The target is an excisionase from Xanthomonadaceae, or possibly one domain of it. The site is a patch of helices bordered by a strand and loops, mixing charged side chains with small or nonpolar ones.

Target sequence: MDTYGHRDFRPFIPECAKVGIGRSKAYELAKAGLLETVNIGTRRFVYLDSLYTLPARLAAASTEVAA

Starting nanobody: QVQLVESGGGSVQAGGSLRLSCAASGNTSIIYVYGWFRQAPGKEREGVAALRRYSGTTYYADSVKGRFTVSLDNAKNTVYLQMNSLKPEDTALYYCAASFRVNGRVGDPTEAYNYWGQGTQVTVSA

The two are predicted to dock like this:
């Protein structure tokens, strides 16, 4: 099944805080492409698929040779 | 660890069609973006198409827009490149690539992609 479903998203900073990611680190991760965010009006949200897959993707990032 | 294996390359006459496949295996849950690249002899490798896994958003190089279509069968972890109206200048070694980062465009450098296949040759004769 290849249906693109609705993606869950939550307020960016509060949701990151729930998993121990502080504001400075959250912005750093988004800038690095490790968290995907969207702005709705003036509010920024994080897609939960990016947050929930982050530990595995960080592990992969730590094993790669820096470009 | 992710492995990518391309297939479907071959020789066709101009105006023909080919469909490339790229099967992903291993820790595929980390894949966020799939990309197709190509490299002709004596030229630099260039991005052809990209697909964001979770949104389904697609991007194409101007030279292939309207002729090539990228798609994903997420259940099979397989990305496809449908190539229609092929031209001799499409002759190249085509690579499948994957990234665990959110890449925004087809023009992202090759260093933005973390995993690569070995390539499949496409040859288009006049």
């Amino acid at each position: 099944m290849d249906t693109y479903g609705h993606r869950d998203f939550r307020p960016f900073i509060p949701e990151c805080a729930k998993v121990g990611i502080g504001r400075s680190k959250a912005y750093e991760l988004a800038k690095a492409g490790l968290l995907e965010t969207v702005n709705i009006g003036t509010r920024r949200f994080v897609y939960l698929d990016s947050l929930y897959t982050l530990p595995a993707r960080l592990a992969a990032a730590s094993t790669e040779v820096a470009a | 660890q992710v492995q990518l294996v391309e297939s479907g390359g071959g020789s066709v006459q101009a105006g023909g069609s080919l469909r490339l496949s790229c099967a992903a295996s291993g820790n595929t849950s980390i894949i966020y973006v799939y990309g197709w690249f190509r490299q002709a002899p004596g030229k630099e490798r260039e991005g052809v198409a990209a697909l964001r896994r979770y949104s389904g958003t697609t991007y194409y190089a101007d030279s292939v827009k309207g002729r090539f279509t990228v798609s994903l069968d997420n259940a099979k972890n397989t990305v496809y490149l449908q190539m229609n109206s092929l031209k001799p200048e499409d002759t190249a070694l085509y690579y499948c690539a994957a990234s665990f980062r959110v890449n925004g465009r087809v023009g992202d450098p090759t260093e933005a992609y973390n995993y690569w296949g070995q390539g499949t040759q496409v040859t288009v004769s006049a």

Residues are numbered sequentially along each chain, not by an antibody scheme. Every structure and every effect on binding here is a computed estimate, and nothing has been measured.

At the start, the binder's CDR1 lies against the target's Ser50, Ala56 and Arg57, and its CDR2 against target Arg7 and Asp49. CDR3 runs along target Ala32 to Glu36 and reaches Arg57 to Glu64.

Problem: What does Arg52→His, in the binder's CDR2, do to the starting design?

Solution: Computed binding goes up. The arginine only grazes target Glu36, whereas histidine rests against it and forms a hydrogen bond. The compact ring probably places its donor better than the long, flexible arginine. His52 is carried forward.

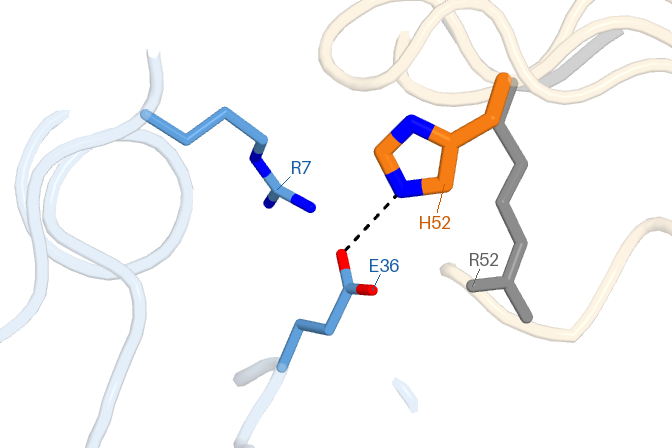
Arg52→His near target Arg7 and Glu36, with the old side chain gray, the new one orange and target residues blue. Each close-up shows one of several predicted models, with close polar atoms joined by dashes; a bond that most other predictions lack is treated as absent in the text.

Problem: How do Ser29→Gln and Tyr32→Leu, both in CDR1, compare with the best design so far?

Solution: The modelled interaction gets weaker. Tyr32 hydrogen-bonds to target Asp49 and lies against Ser50 and Arg57; leucine, lacking a hydroxyl, keeps only the Arg57 contact. Gln29 merely brushes the target. Losing tyrosine is the likelier cause, though the changes are not separated.

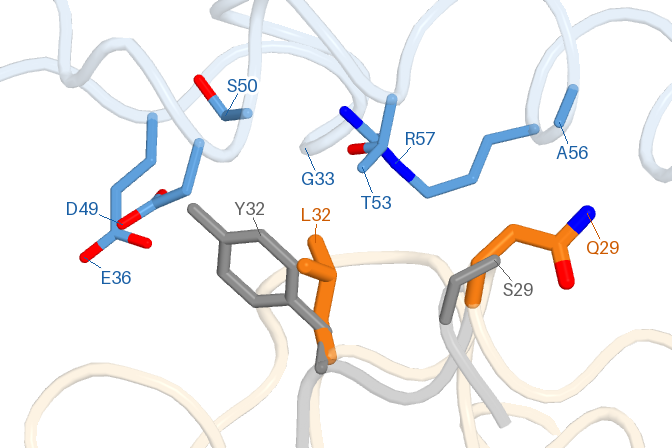
Ser29→Gln and Tyr32→Leu, with target Asp49, Ser50, Thr53, Ala56 and Arg57.

Problem: What follows from Tyr54→Pro in CDR2?

Solution: A large predicted loss follows. Tyrosine lies against target Arg7 and Asp49, and with proline the binder has no reliable placement. Proline removes the aromatic face and constrains the backbone, and either could be responsible.

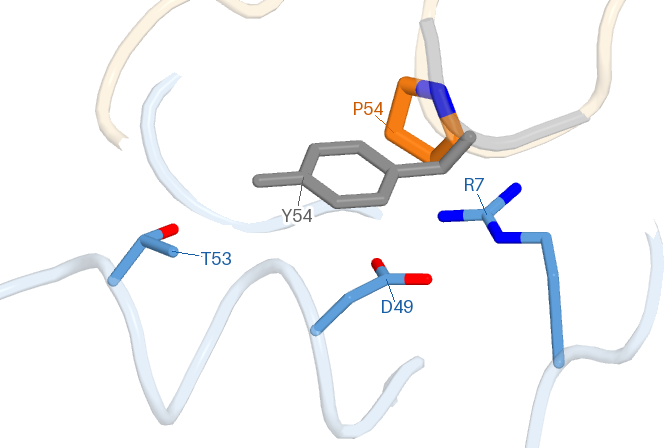
Tyr54→Pro laid onto the earlier design's pose, with target Arg7, Asp49 and Thr53.

Problem: What about Arg53→Ala, one position earlier?

Solution: This is a predicted gain. Both side chains only skim target Tyr4, so contacts do not explain it. Removing a positive charge from the loop that faces target Arg7 may help. Ala53 joins His52 in the best design so far.

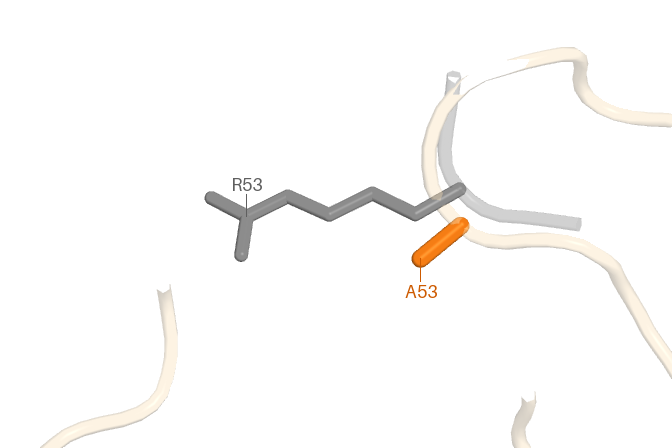
Arg53→Ala, with no target residue close enough to be drawn.

Problem: With Ala53 beside it, how does Tyr54→Pro fare?

Solution: Computed binding falls sharply. The ring's contacts with target Arg7 and Asp49 give way to an uncertain pose, as they do with arginine next door.

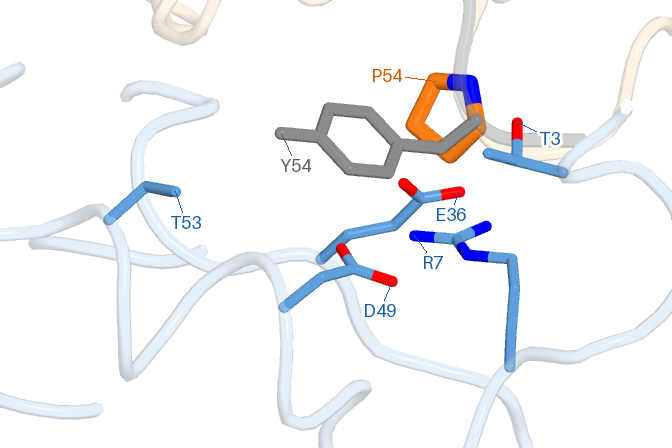
Tyr54→Pro laid onto the earlier design's pose, with target Arg7, Glu36, Asp49 and Thr53.

Problem: What happens with Gly56→Asn, further along CDR2?

Solution: The modelled interaction gets much weaker. Glycine barely reaches target Tyr4, and asparagine makes no lasting contact. So small a difference does not account for the drop.

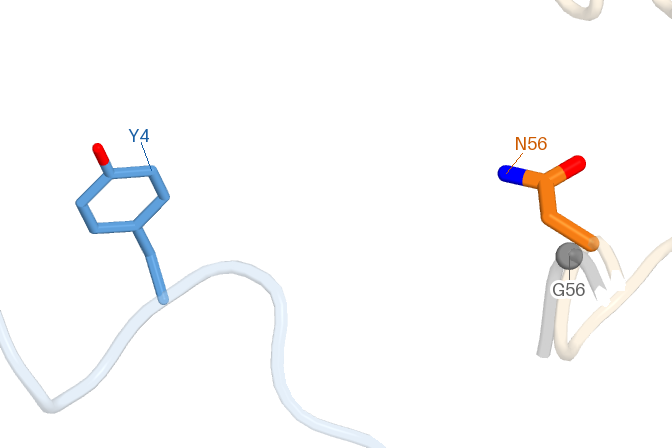
Gly56→Asn beside target Tyr4.

Problem: In CDR3, what is the effect of Val102→His?

Solution: Computed binding goes down. Both residues form a backbone-to-backbone hydrogen bond with target Gly33 and sit against Gly33 and Glu36. Histidine even adds a bond to the backbone of target Leu35. Perhaps the larger, polar ring fits less comfortably than valine, so an extra hydrogen bond need not mean a gain.

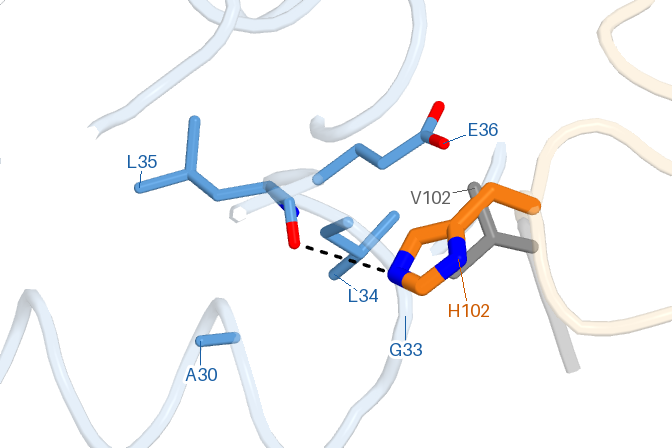
Val102→His, with target Gly33, Leu34, Leu35 and Glu36.

Problem: How does Asn114→Tyr, near the end of CDR3, compare?

Solution: Predicted binding is about the same. Tyrosine settles against target Glu64, which asparagine hardly reaches, but this peripheral contact seems to add little. Asn114 stays.

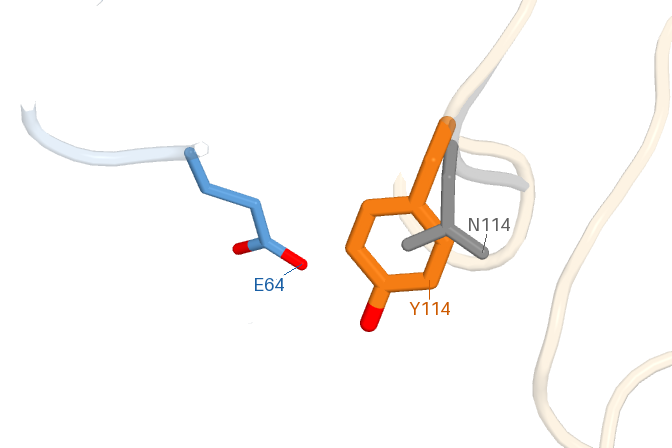
Asn114→Tyr beside target Glu64.

Problem: What comes of His52→Arg in CDR2 together with Arg101→Asn in CDR3?

Solution: The predicted loss is large. Arg52 loses the histidine's hydrogen bond and packing with target Glu36. Asn101, like the arginine it replaces, bonds to the backbone of target Ala32 and touches Gly33. This points to position 52, although Asn101 may contribute.

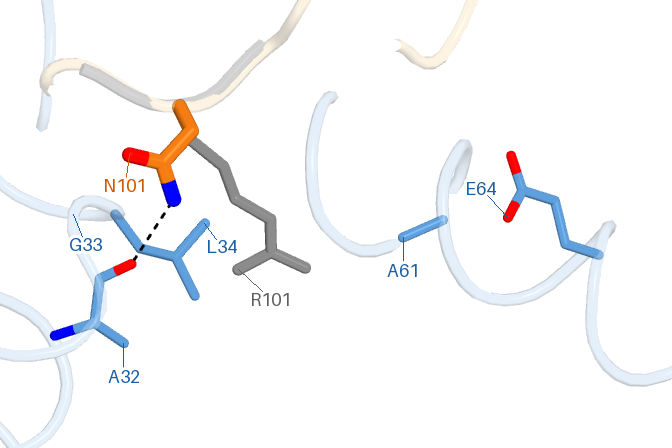
Arg101→Asn, with target Ala32, Gly33 and Leu34.

Problem: And Ala53→Arg with Ser55→Ala, both in CDR2?

Solution: The modelled interaction weakens. Arg53 finds no stable contact, while position 55 still just grazes target Tyr4 and Arg7. The binder's Tyr32 gains a hydrogen bond to target Arg7 and loses one to the Asp49 backbone. The result fits the earlier preference for Ala53, but Ala55 could share the blame.

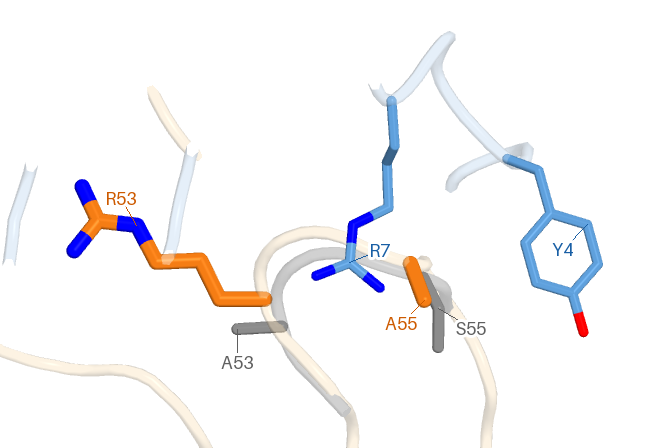
Ala53→Arg and Ser55→Ala, with target Tyr4 and Arg7.

Problem: What do Ser29→Met in CDR1 and Phe100→Leu in CDR3 do together?

Solution: Computed binding rises. Position 29 only brushes target Thr53, before and after. Leu100 keeps the backbone hydrogen bond to target Arg57 and the packing against Arg57 and Ala61, but gives up Leu34 and Ala60. The binder's Arg101 also loses touch with target Gly33. Leucine may fit the helix surface more easily, yet the contacts do not explain the gain, and neither change can be credited alone. Both are carried forward.

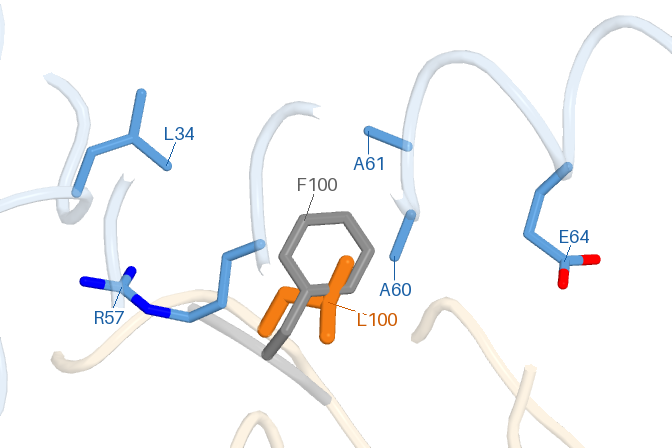
Phe100→Leu, with target Leu34, Arg57, Ala60, Ala61 and Glu64.

Problem: With Met29 and Leu100 in place, what does Tyr54→Pro do?

Solution: It brings a steep predicted loss. Without tyrosine against target Arg7 and Asp49, the binder again lacks a dependable pose.

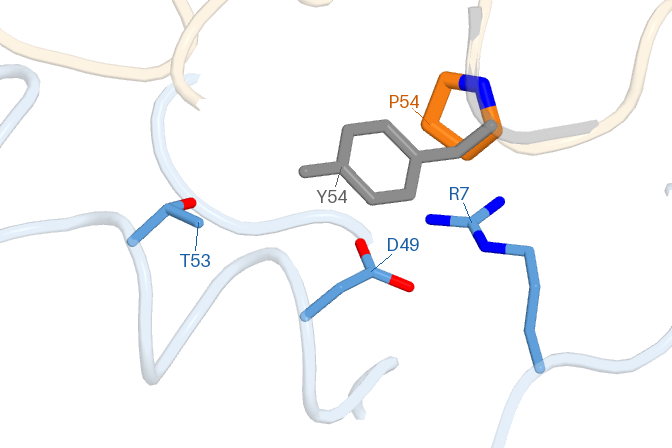
Tyr54→Pro laid onto the earlier design's pose, with target Arg7, Asp49 and Thr53.

Problem: How does Gly56→Asn fare on this same background?

Solution: Computed binding is essentially unchanged, and Gly56 stays. The faint touch on target Tyr4 disappears just as before, so the earlier drop may reflect the background or uncertainty in the prediction.

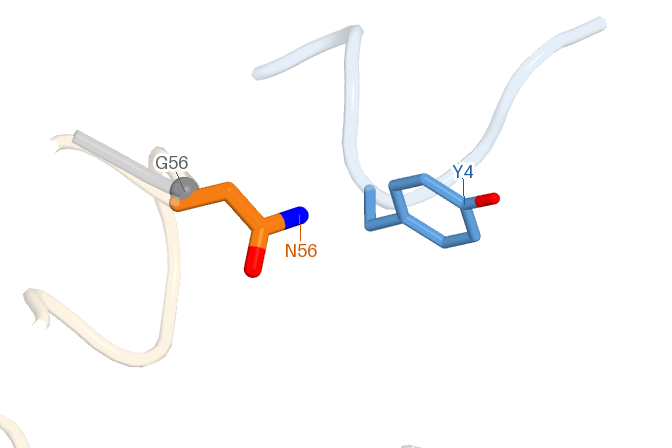
Gly56→Asn next to target Tyr4.

Problem: What does Val102→His do to the best design so far?

Solution: The modelled interaction becomes far weaker. Histidine again keeps valine's contacts and adds the bond to the backbone of target Leu35. The binder's Arg101 regains target Gly33, but its Tyr32 loses a hydrogen bond to target Thr53. The bulkier ring may be nudging the binder out of position.

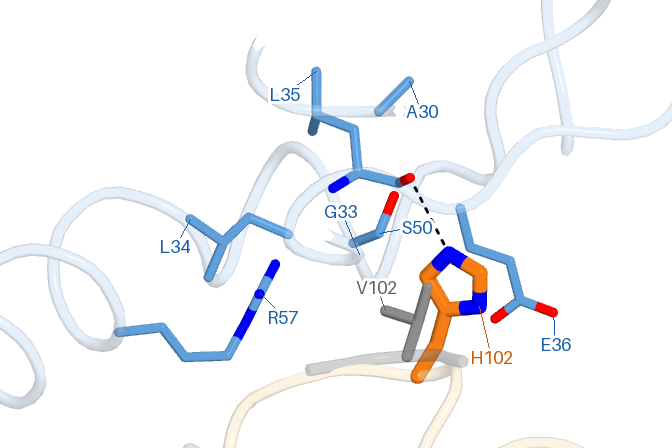
Val102→His, with target Gly33, Leu35, Glu36, Ser50 and Arg57.

Problem: What results from Met29→Ser combined with Tyr54→Pro?

Solution: Computed binding drops heavily. No trustworthy pose remains to replace the light touch of Met29 on target Thr53 or the packing of Tyr54. Pro54 does this alone, so little is learned about position 29.

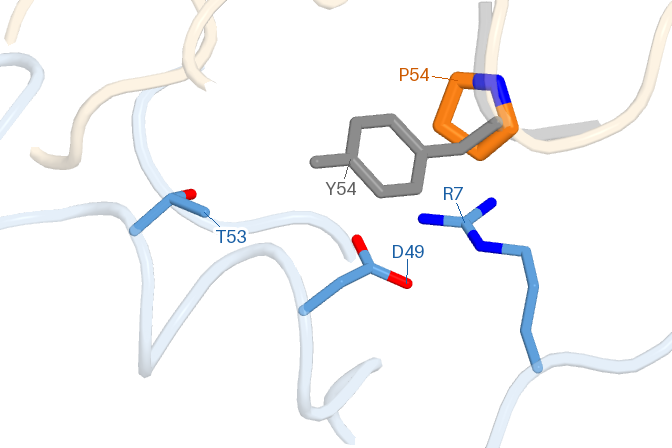
Tyr54→Pro laid onto the earlier design's pose, with target Arg7, Asp49 and Thr53.

Problem: How does Tyr54→Pro behave alongside Leu100→Phe?

Solution: The pair gives a large predicted loss. The pose becomes uncertain, including the contacts of position 100 with target Arg57 and Ala61. Phe100 sits well enough in earlier designs, so proline is the likely cause.

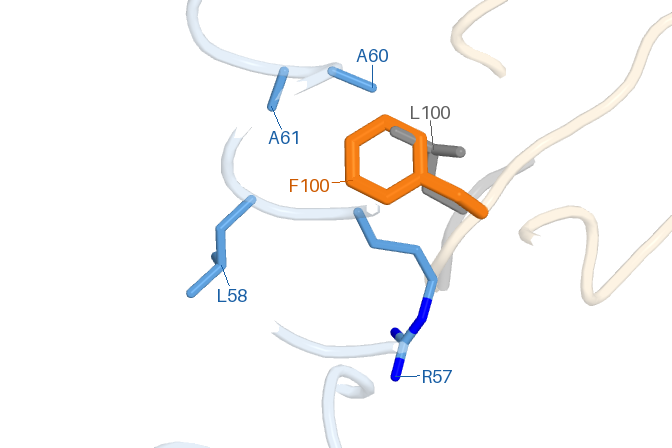
Leu100→Phe laid onto the earlier design's pose, with target Arg57, Leu58, Ala60 and Ala61.

Problem: What is the effect of Tyr54→Lys with Leu100→Ile?

Solution: Computed binding goes far down, and the binder cannot be placed with confidence. Lysine removes the ring and would bring a positive charge near target Arg7. Isoleucine branches closer to the backbone than leucine and may sit differently against target Arg57 and Ala61. Either change could be at fault.

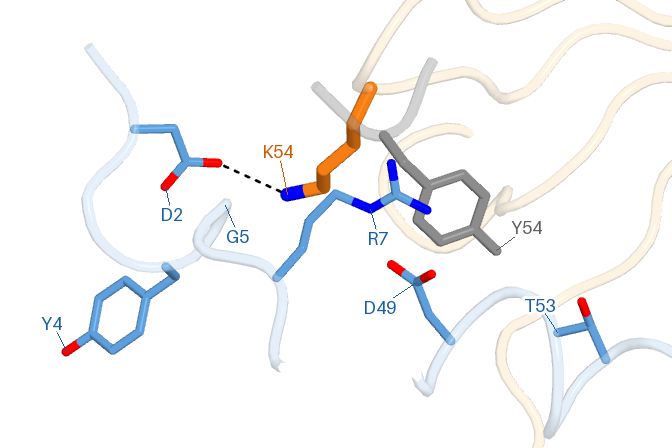
Tyr54→Lys, with target Tyr4, Arg7, Asp49 and Thr53.

The best design overall carries Ser29→Met, Arg52→His, Arg53→Ala and Phe100→Leu. Its predicted binding is far stronger than the starting design's, and its modelled interface is moderately confident.

Final nanobody: QVQLVESGGGSVQAGGSLRLSCAASGNTMIIYVYGWFRQAPGKEREGVAALHAYSGTTYYADSVKGRFTVSLDNAKNTVYLQMNSLKPEDTALYYCAASLRVNGRVGDPTEAYNYWGQGTQVTVSA

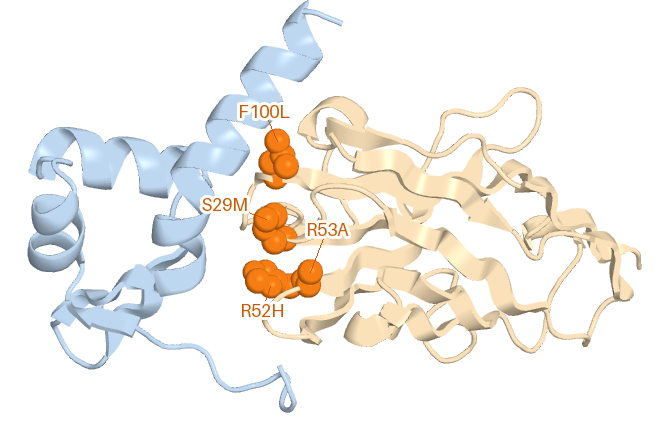
The whole final complex, with the target pale blue, the binder pale orange and side chains that differ from the start as orange spheres.

For this target, the predictions favor a binder with two tyrosines. Tyr32 hydrogen-bonds to target Asp49, Ser50 and Thr53 and lies against Arg57, while Tyr54 covers target Arg7 and Asp49. They also favor histidine at binder position 52 as a compact partner for target Glu36, and alanine over arginine at 53.

In CDR3, they favor a small nonpolar valine at 102, its backbone paired with target Gly33. Position 100 suits a hydrophobic side chain against target Arg57 and Ala61, with leucine preferred in combination with Met29. The binder's Ile30 adds nonpolar contact with target Ala56 and Arg57, though it is never varied.

The predictions argue against proline at 54, histidine at 102 and arginine at 52 or 53, and less directly against leucine at 32 or Lys54 paired with Ile100. Asparagine at 56 and tyrosine at 114 offer no predicted gain.